User: The surface to be covered by this minibinder is a mostly helical face of the S23 ribosomal protein from the Parcubacteria group.

Target sequence: MAQSFRDLRIWQDAYSLLLKVYSLSKDFPRHESYILESQLKKAALSIVANIAESQGRYGYQDKIQFLIVARGSVEETRSHLSVALGLGYIEKKPFQLLDDSYQNVAKGINSLVSYIRRQKNQQ

Starting binder, 67 residues: SESPFAKLLKKVEAGDISVQFELLDKGLKSMKAAANGDEETEDGDPVMNEQDYKDFVRALKLLVDML

In silico complex, binder last:
């Protein structure tokens, strides 16, 4: 139980992607430090934090609530990455790799929520 | 004595967001060490135990609110 979050594939993927976001955003123009860069980092960090929080909760409803927040943060991260692409701060290929990877994280979150809902209904 | 995650959490609780890279780096190193079956990171820090995990997650949550 104490190590479940480290073994969770979606957590591991979100963490790896967070580090890539931090690395990528270093090249954003300086004027973005408190706007796009900050918003992107915040959204990406929120994914990792909320997945981890869900694994530390005992109640099914609490677990689901944190996962729903994490899923929303995935979409927010993808939106900020799209803006960065549109403004020319990142190239198309790195963008597409990140976007596809975040889509897979969102799919993984949805699968985990469905699994937890089935467990809740079975007792 | 006091774990690095407890120290980092105290700094974040005091409003110091400059530690975010150190927090993320130590988290990554702990995960790598655990995956290798090691009891310590390459920097000599113990791999996260249950309390370290709680401190790490709380520090992450506070950073989200502060960014």
């Amino acid at each position: 139980m104490a190590q479940s979050f480290r073994d969770l594939r979606i957590w591991q993927d979100a963490y790896s992607l967070l580090l890539k976001v931090y690395s990528l955003s270093k090249d954003f123009p300086r004027h973005e430090s408190y706007i796009l860069e900050s918003q992107l980092k915040k959204a990406a960090l929120s994914i990792v934090a909320n997945i981890a929080e869900s694994q530390g909760r005992y109640g099914y409803q609490d677990k689901i609530q944190f996962l729903i927040v994490a899923r929303g943060s995935v979409e927010e991260t993808r939106s900020h990455l799209s803006v960065a692409l549109g403004l020319g701060y990142i190239e198309k290929k790195p963008f597409q790799l990140l976007d596809d990877s975040y889509q897979n994280v969102a799919k993984g979150i949805n699968s985990l929520v469905s699994y937890i809902r089935r467990q809740k209904n079975q007792q | 004595s006091e774990s690095p995650f407890a120290k980092l959490l105290k700094k974040v609780e005091a409003g110091d967001i400059s530690v975010q890279f150190e927090l993320l780096d130590k988290g990554l190193k702990s995960m790598k060490a655990a995956a290798n079956g090691d009891e310590e990171t390459e920097d000599g820090d113990p791999v996260m135990n249950e309390q370290d995990y709680k401190d790490f997650v709380r520090a992450l949550k506070l950073l989200v609110d502060m960014l």

What does that surface offer?

Reply: It mixes aromatic side chains, such as Trp11, Tyr15 and Tyr22, with aliphatic ones, such as Leu45, Ala49 and Ala52, and charged ones, including Lys42 and Glu53. Every structure and binding change discussed here is a computational prediction, not an observation.

User: With the starting binder as the baseline, what does L24W do?

Reply: The mutant ranks worse. Position 24 is in the binder's second helix, but neither version docks reliably, so contacts cannot explain the result.

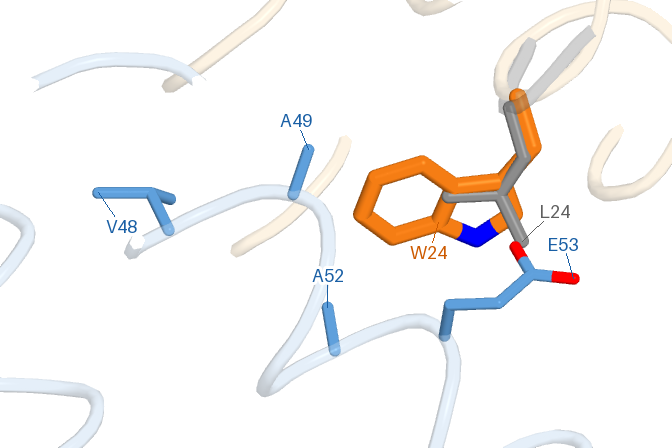
L24W near target Val48, Ala49, Ala52 and Glu53, with the old binder overlaid on the new pose, the old side chain gray, the new orange and target residues blue. Dashes in these pictures mark polar contacts in a single prediction; a bond that most other predictions lack is treated as absent in the text.

User: How about L63N+L67T?

Reply: It is predicted to bind more weakly. Two leucines, in the binder's third helix and at its tail, become polar, and the placement remains too uncertain to say why that hurts.

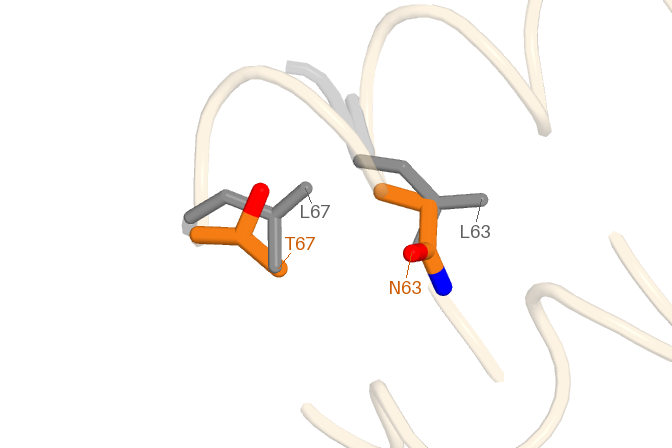
L63N+L67T, with the old binder overlaid on the new pose and no target residue close enough to draw.

User: And M48L+L60Q?

Reply: This pair ranks worse too. It changes a loop methionine and makes a third-helix leucine polar, again without a trustworthy pose to interpret.

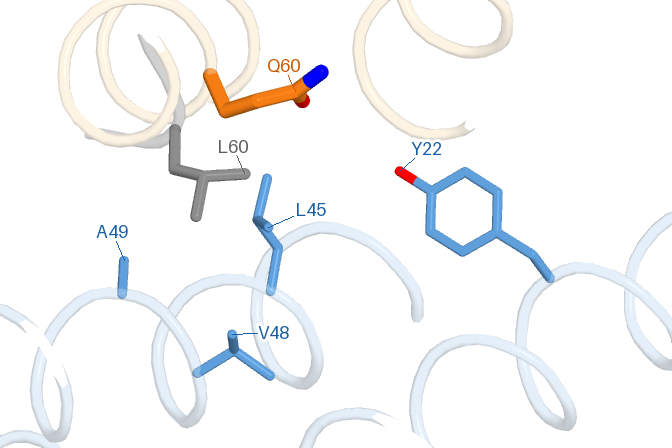
L60Q beside target Tyr22, Leu45, Val48 and Ala49.

User: What happens with Q20E?

Reply: Predicted binding weakens, so the starting design remains the baseline. The binder's second helix gains a negative charge, but what it faces is unresolved.

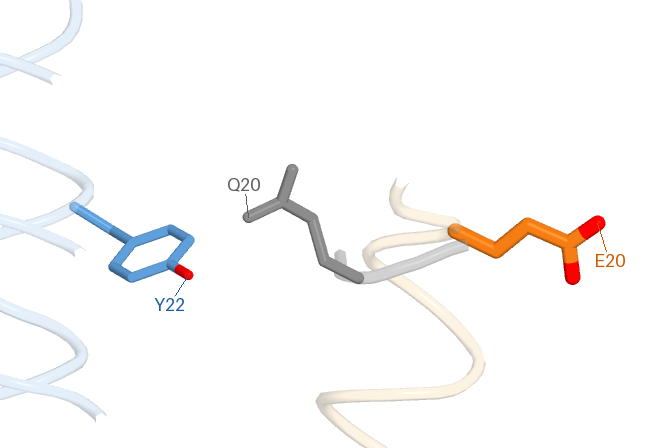
Q20E beside target Tyr22.

User: What about Y53H+K61H?

Reply: The mutant ranks far better and becomes the baseline. The binder now has a well-defined pose, with both third-helix histidines on the target. Binder His53 hydrogen-bonds to the backbone of target Ala52, while binder His61 rests on target Ala49 and hydrogen-bonds to target Glu53. A compact ring that can hydrogen-bond plausibly suits this alanine-rich patch, though neither mutation can be credited alone.

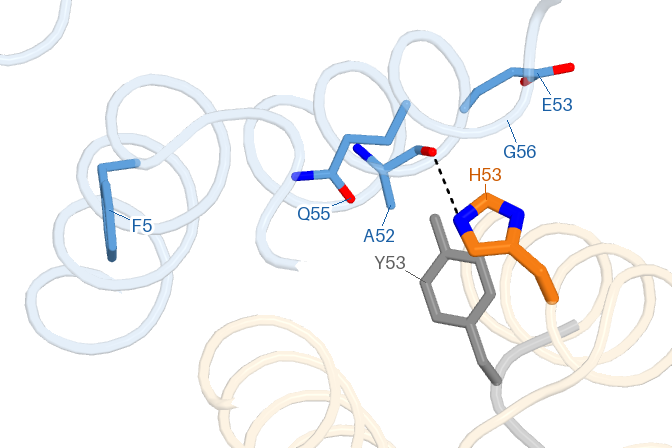
Y53H among target Phe5, Ala52, Glu53, Gln55 and Gly56.

User: From there, how does L28F+L63F fare?

Reply: It is predicted to bind far more weakly. Binder Phe28 lies against target Trp11, Gln12 and Tyr15, as the leucine does, and binder position 63 only grazes target Leu45 either way. The rings may be too bulky, but the unchanged contacts do not explain the loss.

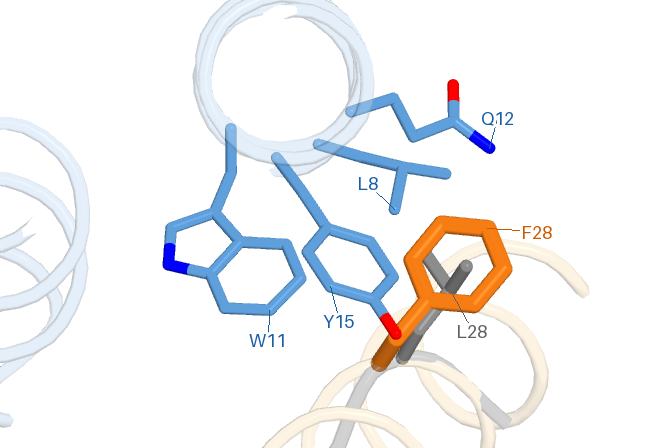
L28F with target Leu8, Trp11, Gln12 and Tyr15.

User: And A34E+A35R?

Reply: The modelled interface deteriorates sharply. In the binder's second helix, Arg35 leans on target Leu8, which alanine only brushes, and position 34 has no lasting contact in either form. Placing charge beside a nonpolar side chain may cost more than the added contact returns.

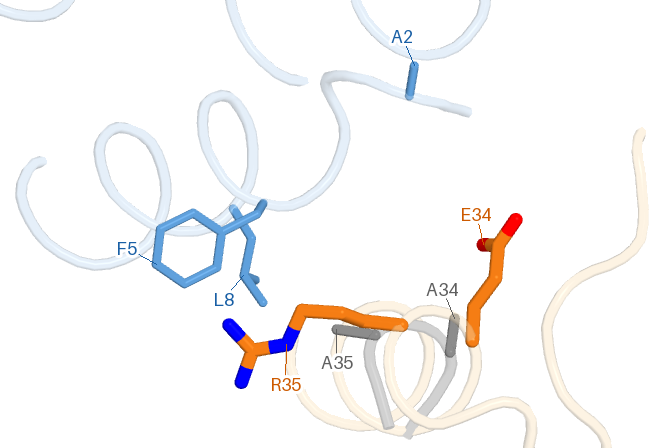
A34E+A35R near target Ala2, Phe5 and Leu8.

User: What does Q20F+D25V give?

Reply: It ranks far worse. Binder Gln20 lies against target Tyr22 and hydrogen-bonds to it; phenylalanine gives up that bond and meets target Leu18, Tyr22 and Leu45. Binder position 25 still just skims target Tyr15, while binder Val64 loses target Ser46. A rigid ring might disturb nearby packing, but D25V could also be responsible.

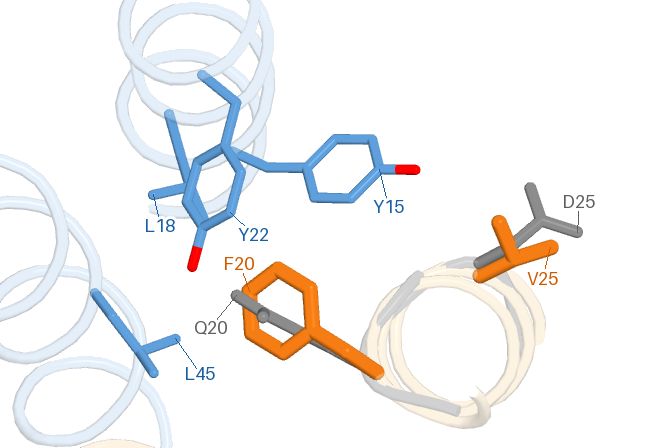
Q20F+D25V with target Tyr15, Leu18, Tyr22 and Leu45.

User: What about L24D?

Reply: Much weaker binding is predicted. In the baseline, binder Leu24 nestles against target Trp11 and Tyr15; with aspartate, the binder no longer docks reliably. Burying a carboxylate against those rings probably strips away its water without supplying a charged partner.

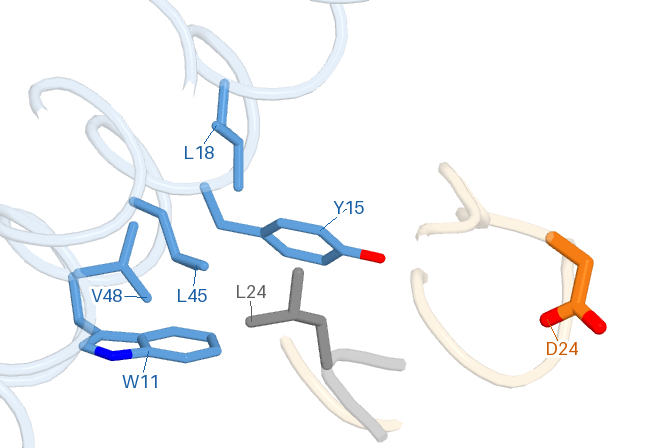
L24D overlaid on the earlier design's pose, with target Trp11, Tyr15, Leu18, Leu45 and Val48.

User: How does L28E+A35V compare?

Reply: It ranks worse. The pose shifts, and binder Glu28 leaves target Trp11 and Gln12 to lie on Tyr15 and Leu19, with a backbone hydrogen bond to Tyr15. The faint contact at binder position 35 moves from target Leu8 to Gln12. Binder Leu24 trades target Trp11 for Leu18, Leu19 and a backbone bond to Tyr15, while binder Phe21 loses target Leu19 and binder His53 loses its hydrogen bond. The new contacts apparently do not compensate.

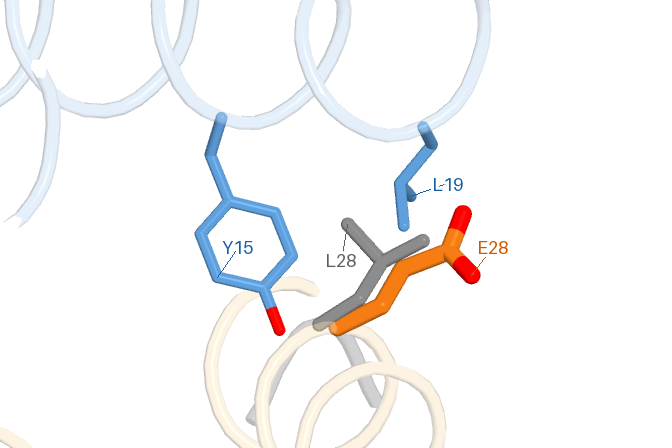
L28E near target Tyr15 and Leu19, with the old binder overlaid on the new pose.

User: And Q20M?

Reply: This mutant is predicted to bind more tightly, and Q20M joins the two histidines in the baseline. Binder Met20 forgoes the hydrogen bond to target Tyr22 but stays against its ring and reaches target Leu45. Binder His53 also gains contact with target Gln55. Phenylalanine reaches the same leucine in a losing mutant, so methionine's advantage may lie in being flexible as well as nonpolar.

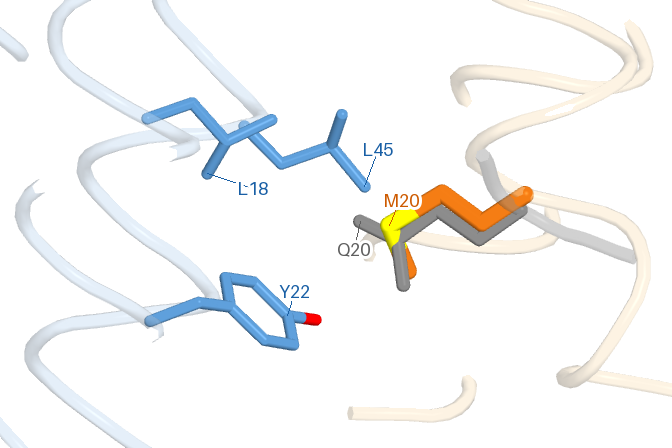
Q20M with target Leu18, Tyr22 and Leu45.

User: What does V57T do?

Reply: The ranking is essentially unchanged, and the baseline keeps valine. Both side chains sit on target Ala52 and Glu53 from the binder's third helix. Threonine has nearly valine's branched shape, which may be why its hydroxyl is tolerated.

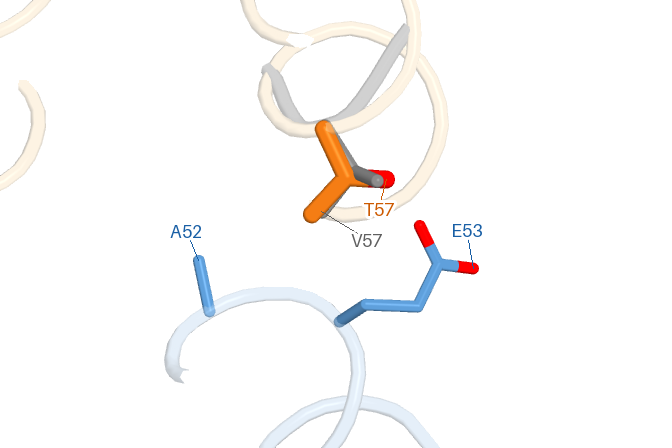
V57T against target Ala52 and Glu53.

User: How about F21L+L63F?

Reply: The modelled interface deteriorates. Binder Phe21, in the second helix, spans target Tyr15, Leu19 and Tyr22, whereas leucine hardly reaches the first two. Binder position 63 stays marginal to target Leu45, and binder His53 exchanges its contact with target Gln55 for a hydrogen bond to the backbone of target Gly56. Losing the broad ring is a likely cause, although L63F may contribute.

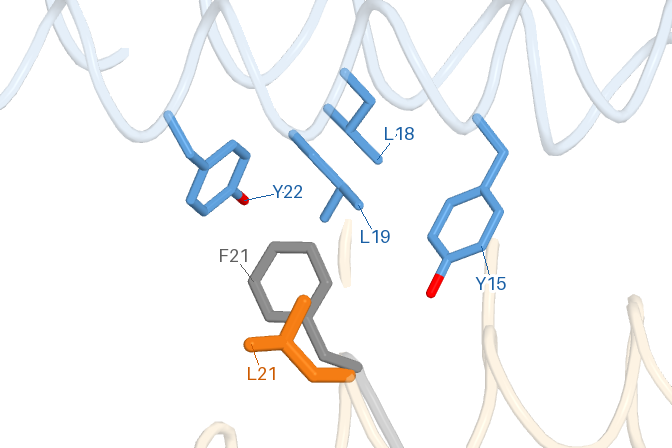
F21L with target Tyr15, Leu18, Leu19 and Tyr22.

User: And V57M?

Reply: It ranks far worse. Methionine still covers target Ala52 and Glu53, but binder Glu50 no longer lies against target Tyr58, and binder His53 loses its hold on target Ala52 and Gln55. Since threonine is tolerated, the problem seems to be length, which may push neighbouring residues off the target.

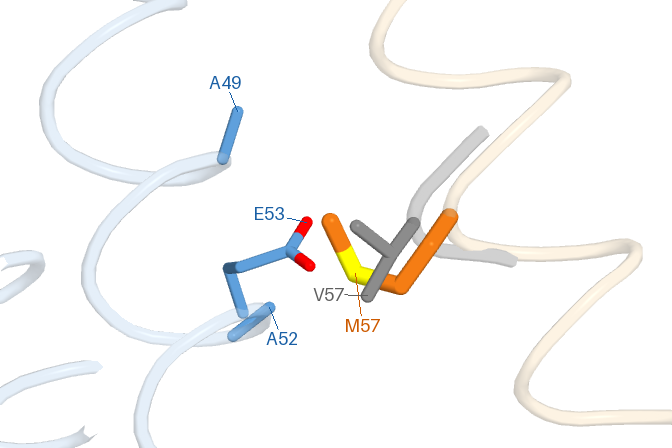
V57M beside target Ala49, Ala52 and Glu53.

User: What happens with L28Y?

Reply: Binding is predicted to be weaker. Tyrosine keeps the contacts with target Trp11, Gln12 and Tyr15 and adds a hydrogen bond to Gln12. However, binder Phe21 loses target Tyr15, and binder Lys32 loses target Leu8. Together with the Phe28 mutant, this suggests that an aromatic ring fits here less well than leucine.

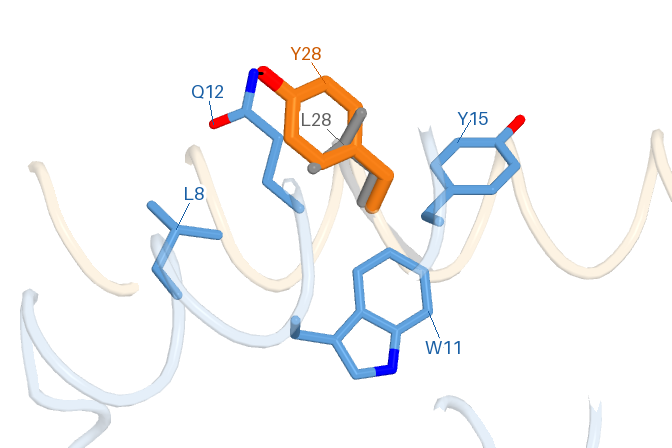
L28Y with target Leu8, Trp11, Gln12 and Tyr15.

User: What about H53A?

Reply: The modelled interface deteriorates greatly. Binder Ala53 meets target Phe5 in place of histidine's partners, target Ala52 and Gln55. The binder shifts: its Phe21 loses target Tyr15 and Leu19, and its Leu24 slides from target Trp11 to Leu18 and Leu19. The histidine therefore appears to help hold the whole binder in register.

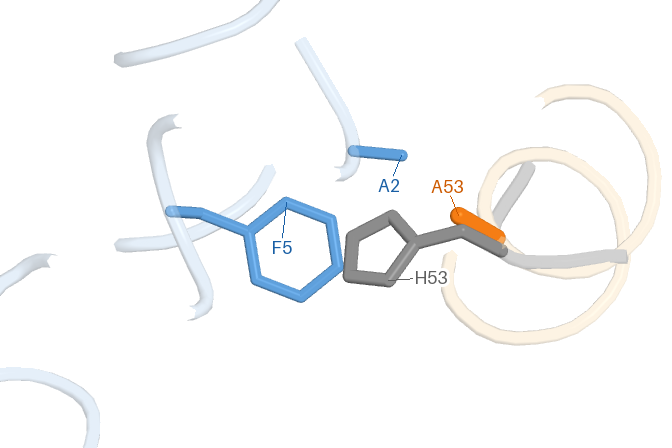
H53A near target Ala2 and Phe5, with the old binder overlaid on the new pose.

User: Which design is best overall?

Reply: The one carrying Q20M+Y53H+K61H, which ranks far better than the start and has a confidently predicted interface.

Final sequence: SESPFAKLLKKVEAGDISVMFELLDKGLKSMKAAANGDEETEDGDPVMNEQDHKDFVRALHLLVDML

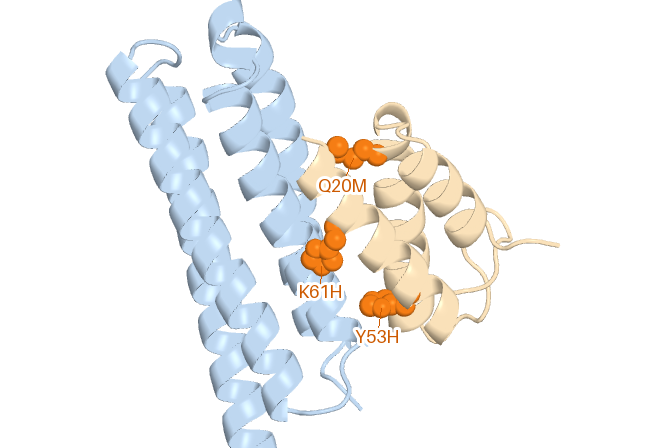
The whole final complex, with the target pale blue, the binder pale orange and the side chains that differ from the start as orange spheres.

User: What does this target want from a binder?

Reply: The predictions favor two helices with closely fitted side chains. On the binder's second helix, they favor nonpolar residues: flexible Met20 against target Tyr22 and Leu45, aromatic Phe21 across target Tyr15, Leu19 and Tyr22, and leucines at 24 and 28 against target Trp11 and Tyr15.

On the binder's third helix, they favor hydrogen-bonding histidines at 53 and 61, facing the target's Ala52 backbone and Glu53, with a small branched residue at 57. Binder Met31, Phe56, Leu60, Val64 and the terminal Leu67 add nonpolar contact, and binder Glu50 hydrogen-bonds to target Tyr58, though no mutant tests these individually.

The predictions disfavor aspartate at binder position 24, a long side chain at 57, alanine at 53 and an aromatic ring at 28. Paired mutations also argue, less directly, against charge at 28 or 35, a ring at 20 and a smaller residue at 21. An extra contact is best avoided when it displaces those around it.